The site considered here, on a HicB family protein from Bacillota, presents a binder with a mixed chemical problem. Its strands and loops are rich in acidic side chains, which are costly to take out of water, yet among them lie a tryptophan, several aliphatic residues and a run of glycines that offers little but backbone. A nanobody (VHH) against this surface was varied by swaps, each made on the best design so far. All structures and changes in binding were computed, and none was measured.

Target sequence: MLKTYPAIFHKEGTGYWVEFPEFGGGTEGKNIDEAMKNAREILENVLASYIDEGMALPTPSDILKIEVLDGFVSMIQIDPAPFVRSNKALGKM

Starting nanobody: QVQLQESGGGLVQAGGSLRLSCAASGYPVSKLLMAWYRQAPGKEREFVAAIDFADWIPYADSVKGRFTISRDNAKNTVYLQMNSLKPEDTAVYYCAARRTGGGTSRLYWGQGTQVTVSS

Predicted complex (target, then binder):
Amino acid sequence: MLKTYPAIFHKEGTGYWVEFPEFGGGTEGKNIDEAMKNAREILENVLASYIDEGMALPTPSDILKIEVLDGFVSMIQIDPAPFVRSNKALGKM
Amino acid sequence: QVQLQESGGGLVQAGGSLRLSCAASGYPVSKLLMAWYRQAPGKEREFVAAIDFADWIPYADSVKGRFTISRDNAKNTVYLQMNSLKPEDTAVYYCAARRTGGGTSRLYWGQGTQVTVSS
């Protein structure tokens, strides 16, 4: 099932550092393509970890209410299912 | 409602050190992204450093290796240790916070503390 969360892309020189309002452990990229790729990877792993630990997924922040000084906000959509531990260990031996 | 109070600014000679503090009230710093920004006269406010609740720490390229951000949860305070200061570090330094979780993402600001680095 697809999940969608905002990510805040803070401009730094020609690159970005990226935070998630709902999650810790941000990322960065030397350009927008790298920052976006890394942001998707972080979100996949974080959501899978929440699911693996039985933690409730937080409600996404309203993108219209996110205040940004320098940069922009993007909604990141991913499917955490391939990264959930039970799915990684598909089938029993 | 988060309130932030910066302190520790002042006049220092180039090559010197200062430690800025940002005391937070109304919410635990262990659940905030805390950041330092600075604004020099006639320039736009620029990012310096941040620390999130998972201890992920980005720095601006211009301060890497010279500045260190840290958090003390017991004192509800974030610090910016500034070493090897240069005249171009002269600015008003602002503490900022973003509350994580709970569906809202407001940005809170302190009032700033002046850092002046003389040559």
């Amino acid at each position: 099932m697809l999940k969608t969360y905002p990510a805040i892309f803070h401009k730094e020189g020609t690159g970005y550092w990226v935070e998630f309002p709902e999650f810790g452990g941000g990322t960065e990229g030397k350009n927008i393509d790298e920052a976006m790729k890394n942001a998707r990877e972080i979100l996949e792993n974080v959501l899978a970890s929440y699911i693996d630990e039985g933690m409730a997924l937080p409600t996404p922040s309203d993108i219209l209410k996110i205040e940004v000084l320098d940069g922009f906000v993007s909604m990141i959509q991913i499917d955490p299912a391939p990264f959930v531990r039970s799915n990684k260990a598909l089938g029993k031996m | 409602q988060v309130q932030l109070q910066e302190s520790g600014g002042g006049l220092v000679q180039a090559g010197g050190s200062l430690r800025l503090s940002c005391a937070a009230s109304g919410y635990p710093v262990s659940k905030l992204l805390m950041a330092w920004y600075r604004q020099a006269p006639g320039k736009e406010r620029e990012f310096v450093a941040a620390i999130d609740f998972a201890d992920w720490i980005p720095y601006a390229d211009s301060v890497k290796g010279r500045f260190t951000i840290s958090r003390d949860n017991a004192k509800n305070t974030v610090y910016l240790q500034m070493n090897s200061l240069k005249p171009e570090d002269t600015a008003v330094y602002y503490c900022a916070a973003r509350r994580t979780g709970g569906g809202t993402s407001r940005l809170y600001w302190g009032q700033g503390t002046q850092v002046t680095v003389s040559s």

Residues are numbered sequentially along each chain, not by an antibody scheme.

## Design 1: Leu107Lys

Leu107, in the nanobody's CDR3, lay against target Glu67 and hydrogen-bonded to it through its own backbone. Swapping it for lysine greatly reduced predicted binding. No reliable pose emerged, so the cause is uncertain, but a positive charge near the glutamate apparently could not replace leucine's branched, nonpolar shape.

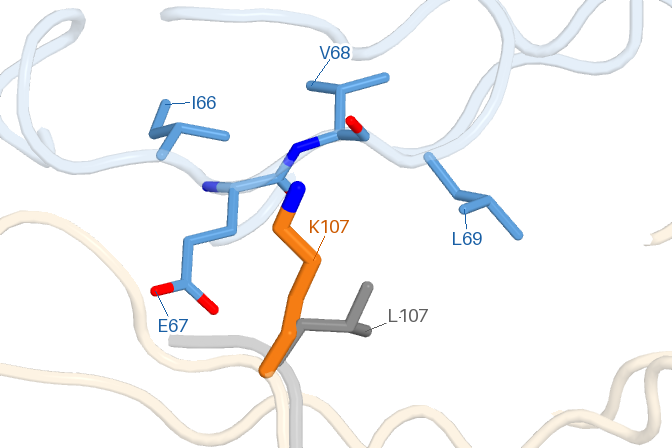
Leu107Lys laid onto the earlier pose, with the old side chain gray, the new one orange and target residues Ile66 to Leu69 blue. Each close-up shows one of several predicted models, with close polar atoms joined by dashes; the discussion ignores those that don't recur across predictions.

## Design 2: Arg98Lys

Arg98 of CDR3 touched target Ile8, formed a salt bridge with Glu19 and hydrogen-bonded to the backbone of Glu67. With lysine there, predicted binding was sharply reduced, and the nanobody could not be placed with confidence. Since the charge was retained, the loss suggests a need for arginine's guanidinium group, which can engage a strand and a loop at once.

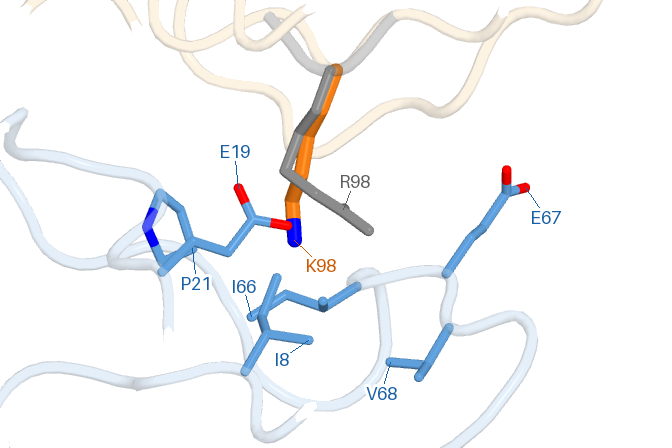
Arg98Lys laid onto the earlier pose, near target Ile8, Glu19 and Glu67.

## Design 3: Trp56Leu

In CDR2, Trp56 lay across target Trp17, Val18 and the stretch from Gly25 to Thr27. Leucine reduced predicted binding severely and left the pose undetermined. Glycines expose a flat patch of backbone, which a broad indole ring probably covers better than a small, branched side chain.

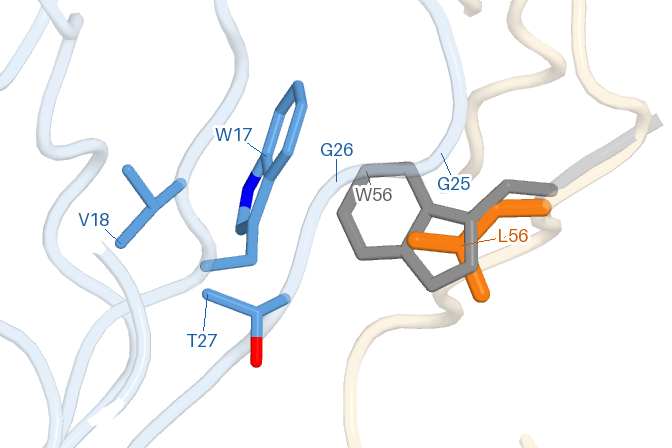
Trp56Leu laid onto the earlier pose, beside target Trp17, Val18 and Gly25 to Thr27.

## Design 4: Ala50Leu/Arg98Met

This design enlarged CDR2's Ala50, which touched target Trp17, and removed the charge of Arg98, the partner of target Glu19. Predicted binding was greatly reduced, with no dependable model of the complex. Methionine cannot form the salt bridge, and leucine may have crowded Trp17, but the two effects could not be separated.

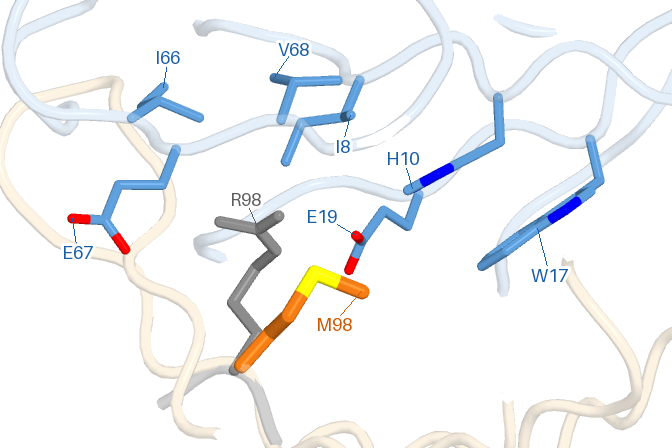
Arg98Met laid onto the earlier pose, among target Ile8, Trp17, Glu19 and Glu67.

## Design 5: Trp56Met

Methionine took the place of the nanobody's Trp56 over target Trp17 and the glycine run. The result was a large reduction in predicted binding and an uncertain pose. A flexible hydrophobic chain seemed a poor substitute for a rigid, flat ring.

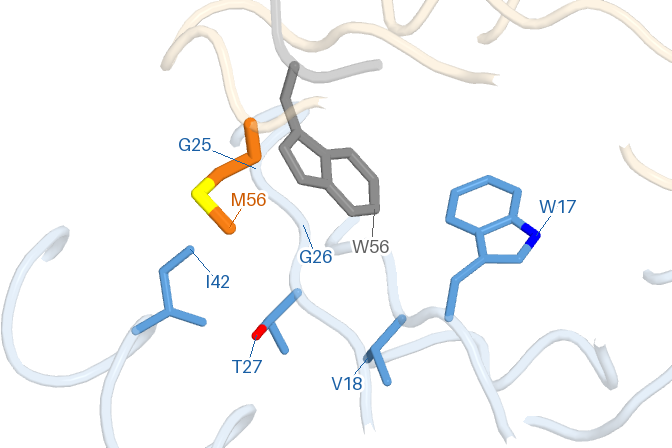
Trp56Met with target Trp17, Val18, Gly25 to Thr27 and Ile42.

## Design 6: Trp56His

The same tryptophan, spanning target Trp17 and Gly25 to Thr27, was swapped for histidine. Predicted binding was again much reduced, and no pose could be trusted. Histidine keeps an aromatic ring and an NH group, so the indole's greater area and hydrophobicity were probably what was missing.

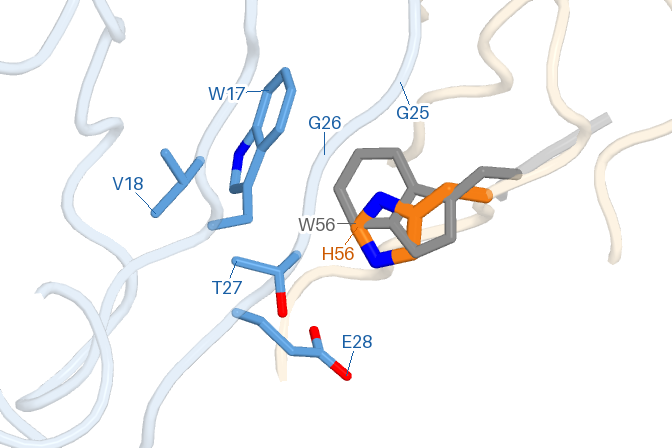
Trp56His with target Trp17, Val18 and Gly25 to Glu28.

## Design 7: Phe53Tyr/Pro58Ser

Two CDR2 residues changed together: Phe53, which rested on target Phe23 and Gly24, and Pro58, which rested on Trp17. The pair reduced predicted binding, leaving the starting nanobody as the best design so far. Both swaps put a hydroxyl at a nonpolar contact, but without a reliable pose or separate variants, neither could be blamed.

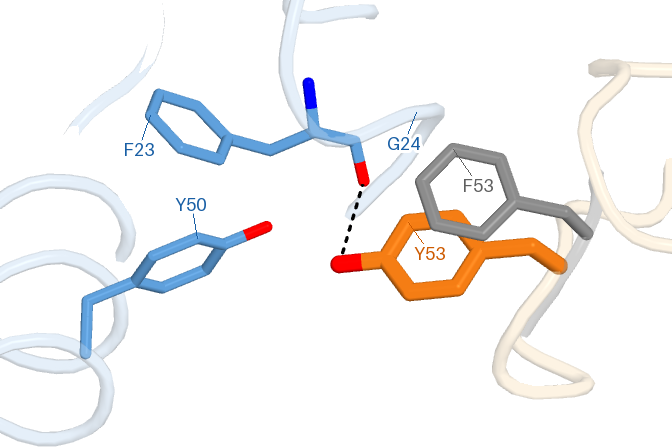
Phe53Tyr beside target Phe23, Gly24 and Tyr50.

## Design 8: Thr104Leu

Thr104 of CDR3 only grazed target Ser61. Predicted binding was essentially unchanged by leucine, and the swap was not kept. The new side chain reached target Lys65, while the backbone hydrogen bond from nanobody Asp61 to target Glu12 disappeared, so a small gain and a small loss may have cancelled.

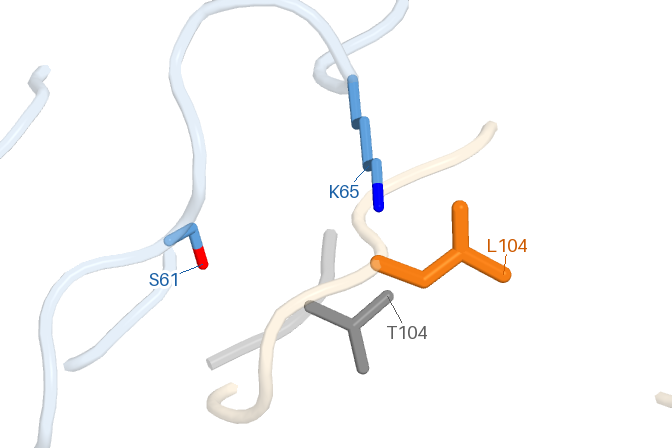
Thr104Leu with target Ser61 and Lys65.

## Design 9: Arg106Asp

This swap reversed the charge of CDR3's Arg106, which made glancing contact with target Glu67. Predicted binding improved greatly, and this became the best design so far.

Asp106 itself only brushed target Lys65. Elsewhere, framework Tyr37 gained a hydrogen bond to target Asp70 and Arg98 settled against target Glu19, although Gly101 lost its backbone bond to target Pro21. The local contacts do not explain so large an effect, which may have come from a change in how the loop sat.

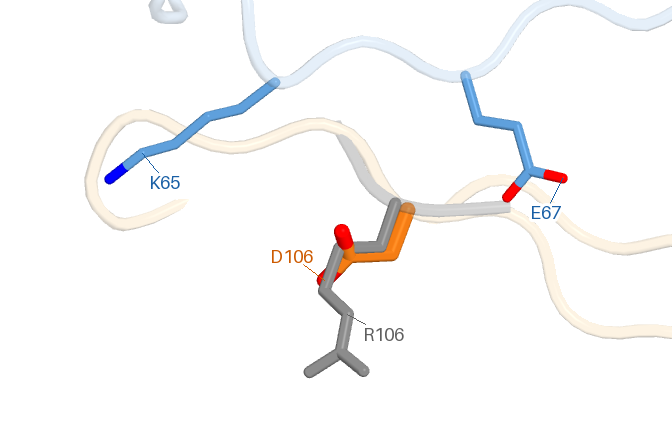
Arg106Asp with target Lys65 and Glu67.

## Design 10: Trp56Tyr

With Asp106 carried forward, tyrosine replaced the nanobody's Trp56 over target Trp17 and the glycines. Predicted binding was strongly reduced, and the complex had no convincing arrangement. Even a large single ring appeared unable to cover the same surface.

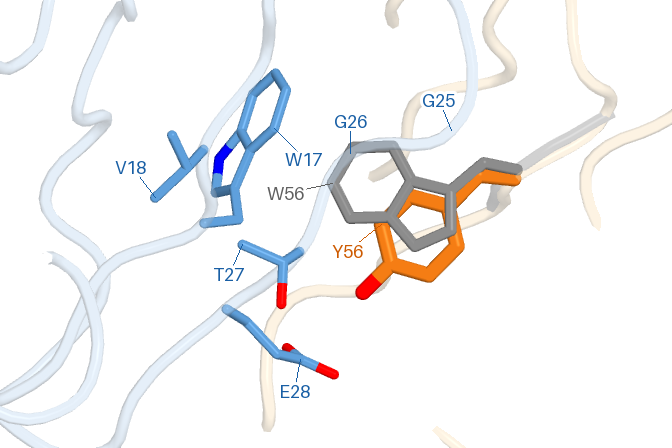
Trp56Tyr laid onto the earlier pose, near target Trp17, Val18 and Gly25 to Glu28.

## Design 11: Pro58Lys

Pro58 of CDR2, in contact with target Trp17, was exchanged for lysine. This improved predicted binding, and the swap joined Asp106 in the best design so far.

Lys58 still lay against Trp17, but also touched target Glu28 and formed salt bridges with it and Glu12. Lysine probably suits this spot because its hydrocarbon stem can rest on the ring while its amine reaches the carboxylates. Nearby, nanobody Trp56 gained a hydrogen bond to the backbone of target Gly26 and drew away from Val18, while in CDR3, Thr104 lost contact with target Lys65.

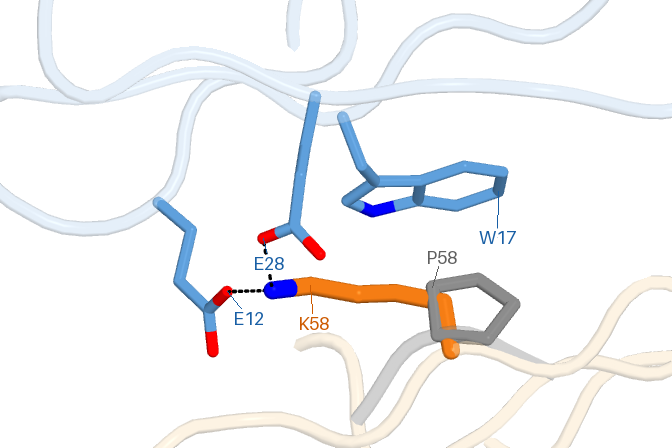
Pro58Lys among target Glu12, Trp17 and Glu28.

## Design 12: Trp56Tyr alongside Lys58

Tyrosine again replaced the nanobody's Trp56, which now hydrogen-bonded to target Gly26 besides covering Trp17 and Gly25 to Thr27. Predicted binding was reduced, so tryptophan stayed. Tyr56 touched Gly25 and Gly26 but missed Trp17 and Thr27, and Lys58 lost its salt bridge to target Glu12 and its close fit against Glu28. The smaller ring thus seemed to unsettle its neighbour too.

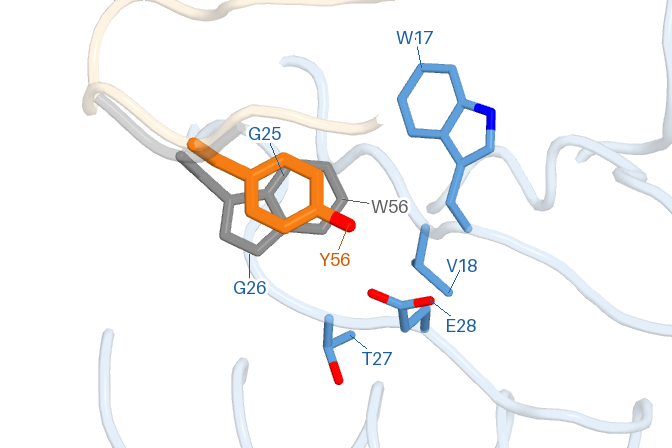
Trp56Tyr with target Trp17, Val18 and Gly25 to Glu28.

## Design 13: Arg99Leu/Asp106Arg

In CDR3, Arg99 became leucine and Asp106 returned to arginine; at this stage, neither old residue held a lasting contact with the target. Predicted binding improved, and both swaps were carried forward.

Leu99 also made no stable contact, whereas Arg106 lay against target Glu67. Nanobody Ser105 gained backbone-to-backbone hydrogen bonds with target Lys65 and Glu67, and Thr104 met Lys65 again. Contacts from Asp52 to target Gly24 and from Thr100 to target Glu22 were lost.

Closer backbone pairing may account for the gain, although neither swap can be credited alone. Both this design and design 9 avoided having arginine at 99 and 106 together, so the loop may sit better with less positive charge than it had at the start.

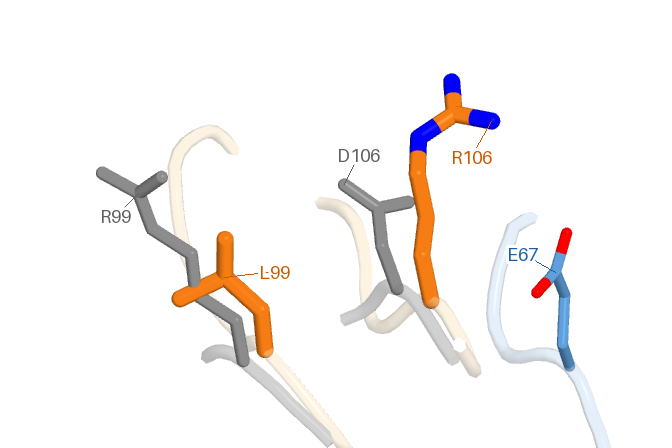
The Arg99Leu/Asp106Arg swaps, with target Glu67.

## Design 14: Trp56Ser

Serine was substituted for the nanobody's Trp56, which covered target Trp17 and Gly25 to Thr27. A large reduction in predicted binding followed. Ser56 reached only Gly25, and framework Arg45 lost target Leu69. New contacts from Thr100 to target Glu22 and from Leu107 to Leu69 apparently could not make up for the missing ring.

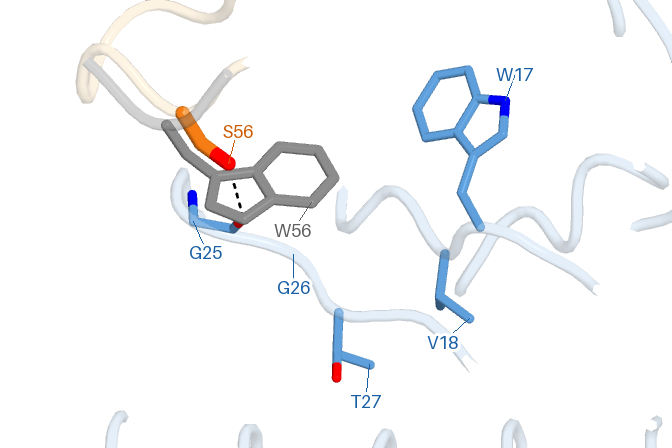
Trp56Ser beside target Trp17, Val18 and Gly25 to Thr27.

## Design 15: Ser105Gly

Ser105 of CDR3 touched target Ile66 and paired with the backbone of Lys65 and Glu67. Glycine reduced predicted binding and was not retained. Only the bond to Glu67 survived, while Gly103 lost its backbone bond to target Asp62 and Thr104 parted from Lys65. Glycine's extra freedom probably loosened this whole stretch of the loop.

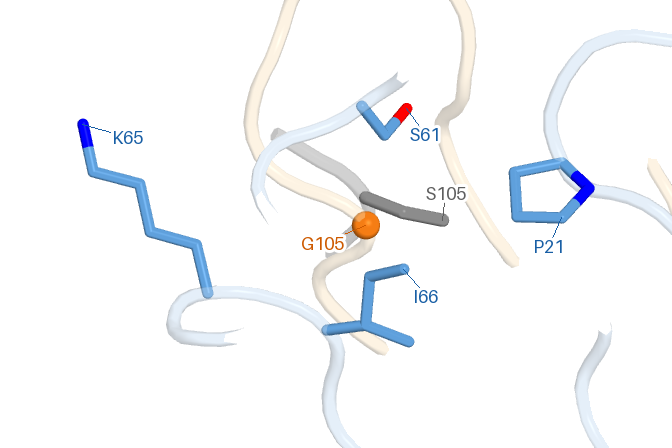
Ser105Gly near target Pro21, Ser61, Lys65 and Ile66.

## Design 16: Asp52His

Asp52 of CDR2 hydrogen-bonded to the backbone of target Gly25. With histidine, predicted binding was greatly reduced. His52 touched Gly24 and bonded to its backbone instead, while Tyr37 and Arg98 lost their close fit against target Asp70 and Glu19, respectively. A salt bridge from Arg106 to target Glu67 and a contact from Thr100 to target Glu22 did not compensate. The bulkier ring may have displaced the nanobody where a compact carboxylate had fitted.

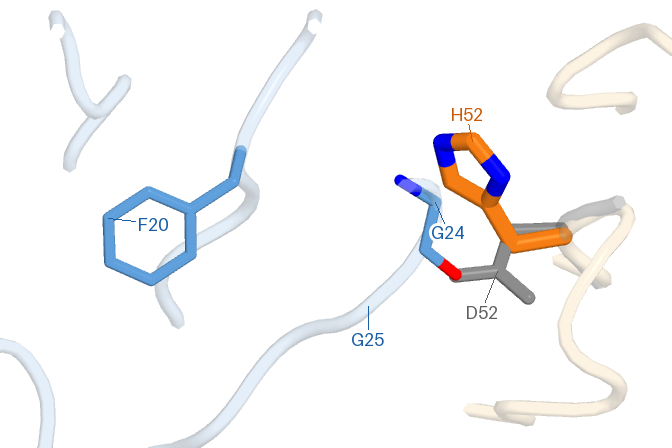
Asp52His with target Phe20, Gly24 and Gly25.

## What the target asks of a binder

The best design overall was design 13, whose predicted binding was greatly improved over the start. Because position 106 had reverted, its net change was Pro58Lys/Arg99Leu.

Final nanobody: QVQLQESGGGLVQAGGSLRLSCAASGYPVSKLLMAWYRQAPGKEREFVAAIDFADWIKYADSVKGRFTISRDNAKNTVYLQMNSLKPEDTAVYYCAARLTGGGTSRLYWGQGTQVTVSS

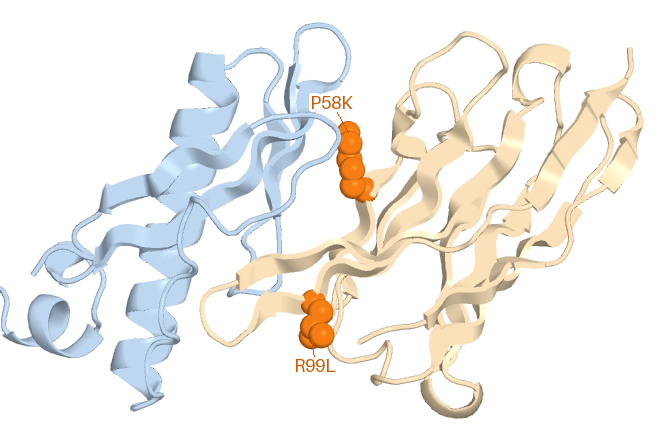
The whole final complex, with the target pale blue, the nanobody pale orange and the side chains of Lys58 and Leu99 as orange spheres.

In CDR2, the predictions favored tryptophan at 56 to cover the target's Trp17 and glycine run, a compact hydrogen-bond acceptor such as aspartate at 52, and lysine at 58 to bridge target Glu12 and Glu28. In CDR3, they favored arginine at 98 to link target Glu19 with the Glu67 backbone, and serine at 105 and leucine at 107 along the target loop from Lys65 to Val68. Leucine at 99 was favored together with arginine at 106. Framework Tyr37, Arg45 and Trp109 around target Leu69, and Phe47 on Trp17, also belonged to the modelled interface but were never varied.

The predictions argued against smaller side chains at 56, histidine at 52, glycine at 105, and lysine at 98 or 107. Although the site is acidic, positive charge alone was not enough: lysine was favored where it kept the existing nonpolar contact and reached specific carboxylates as well.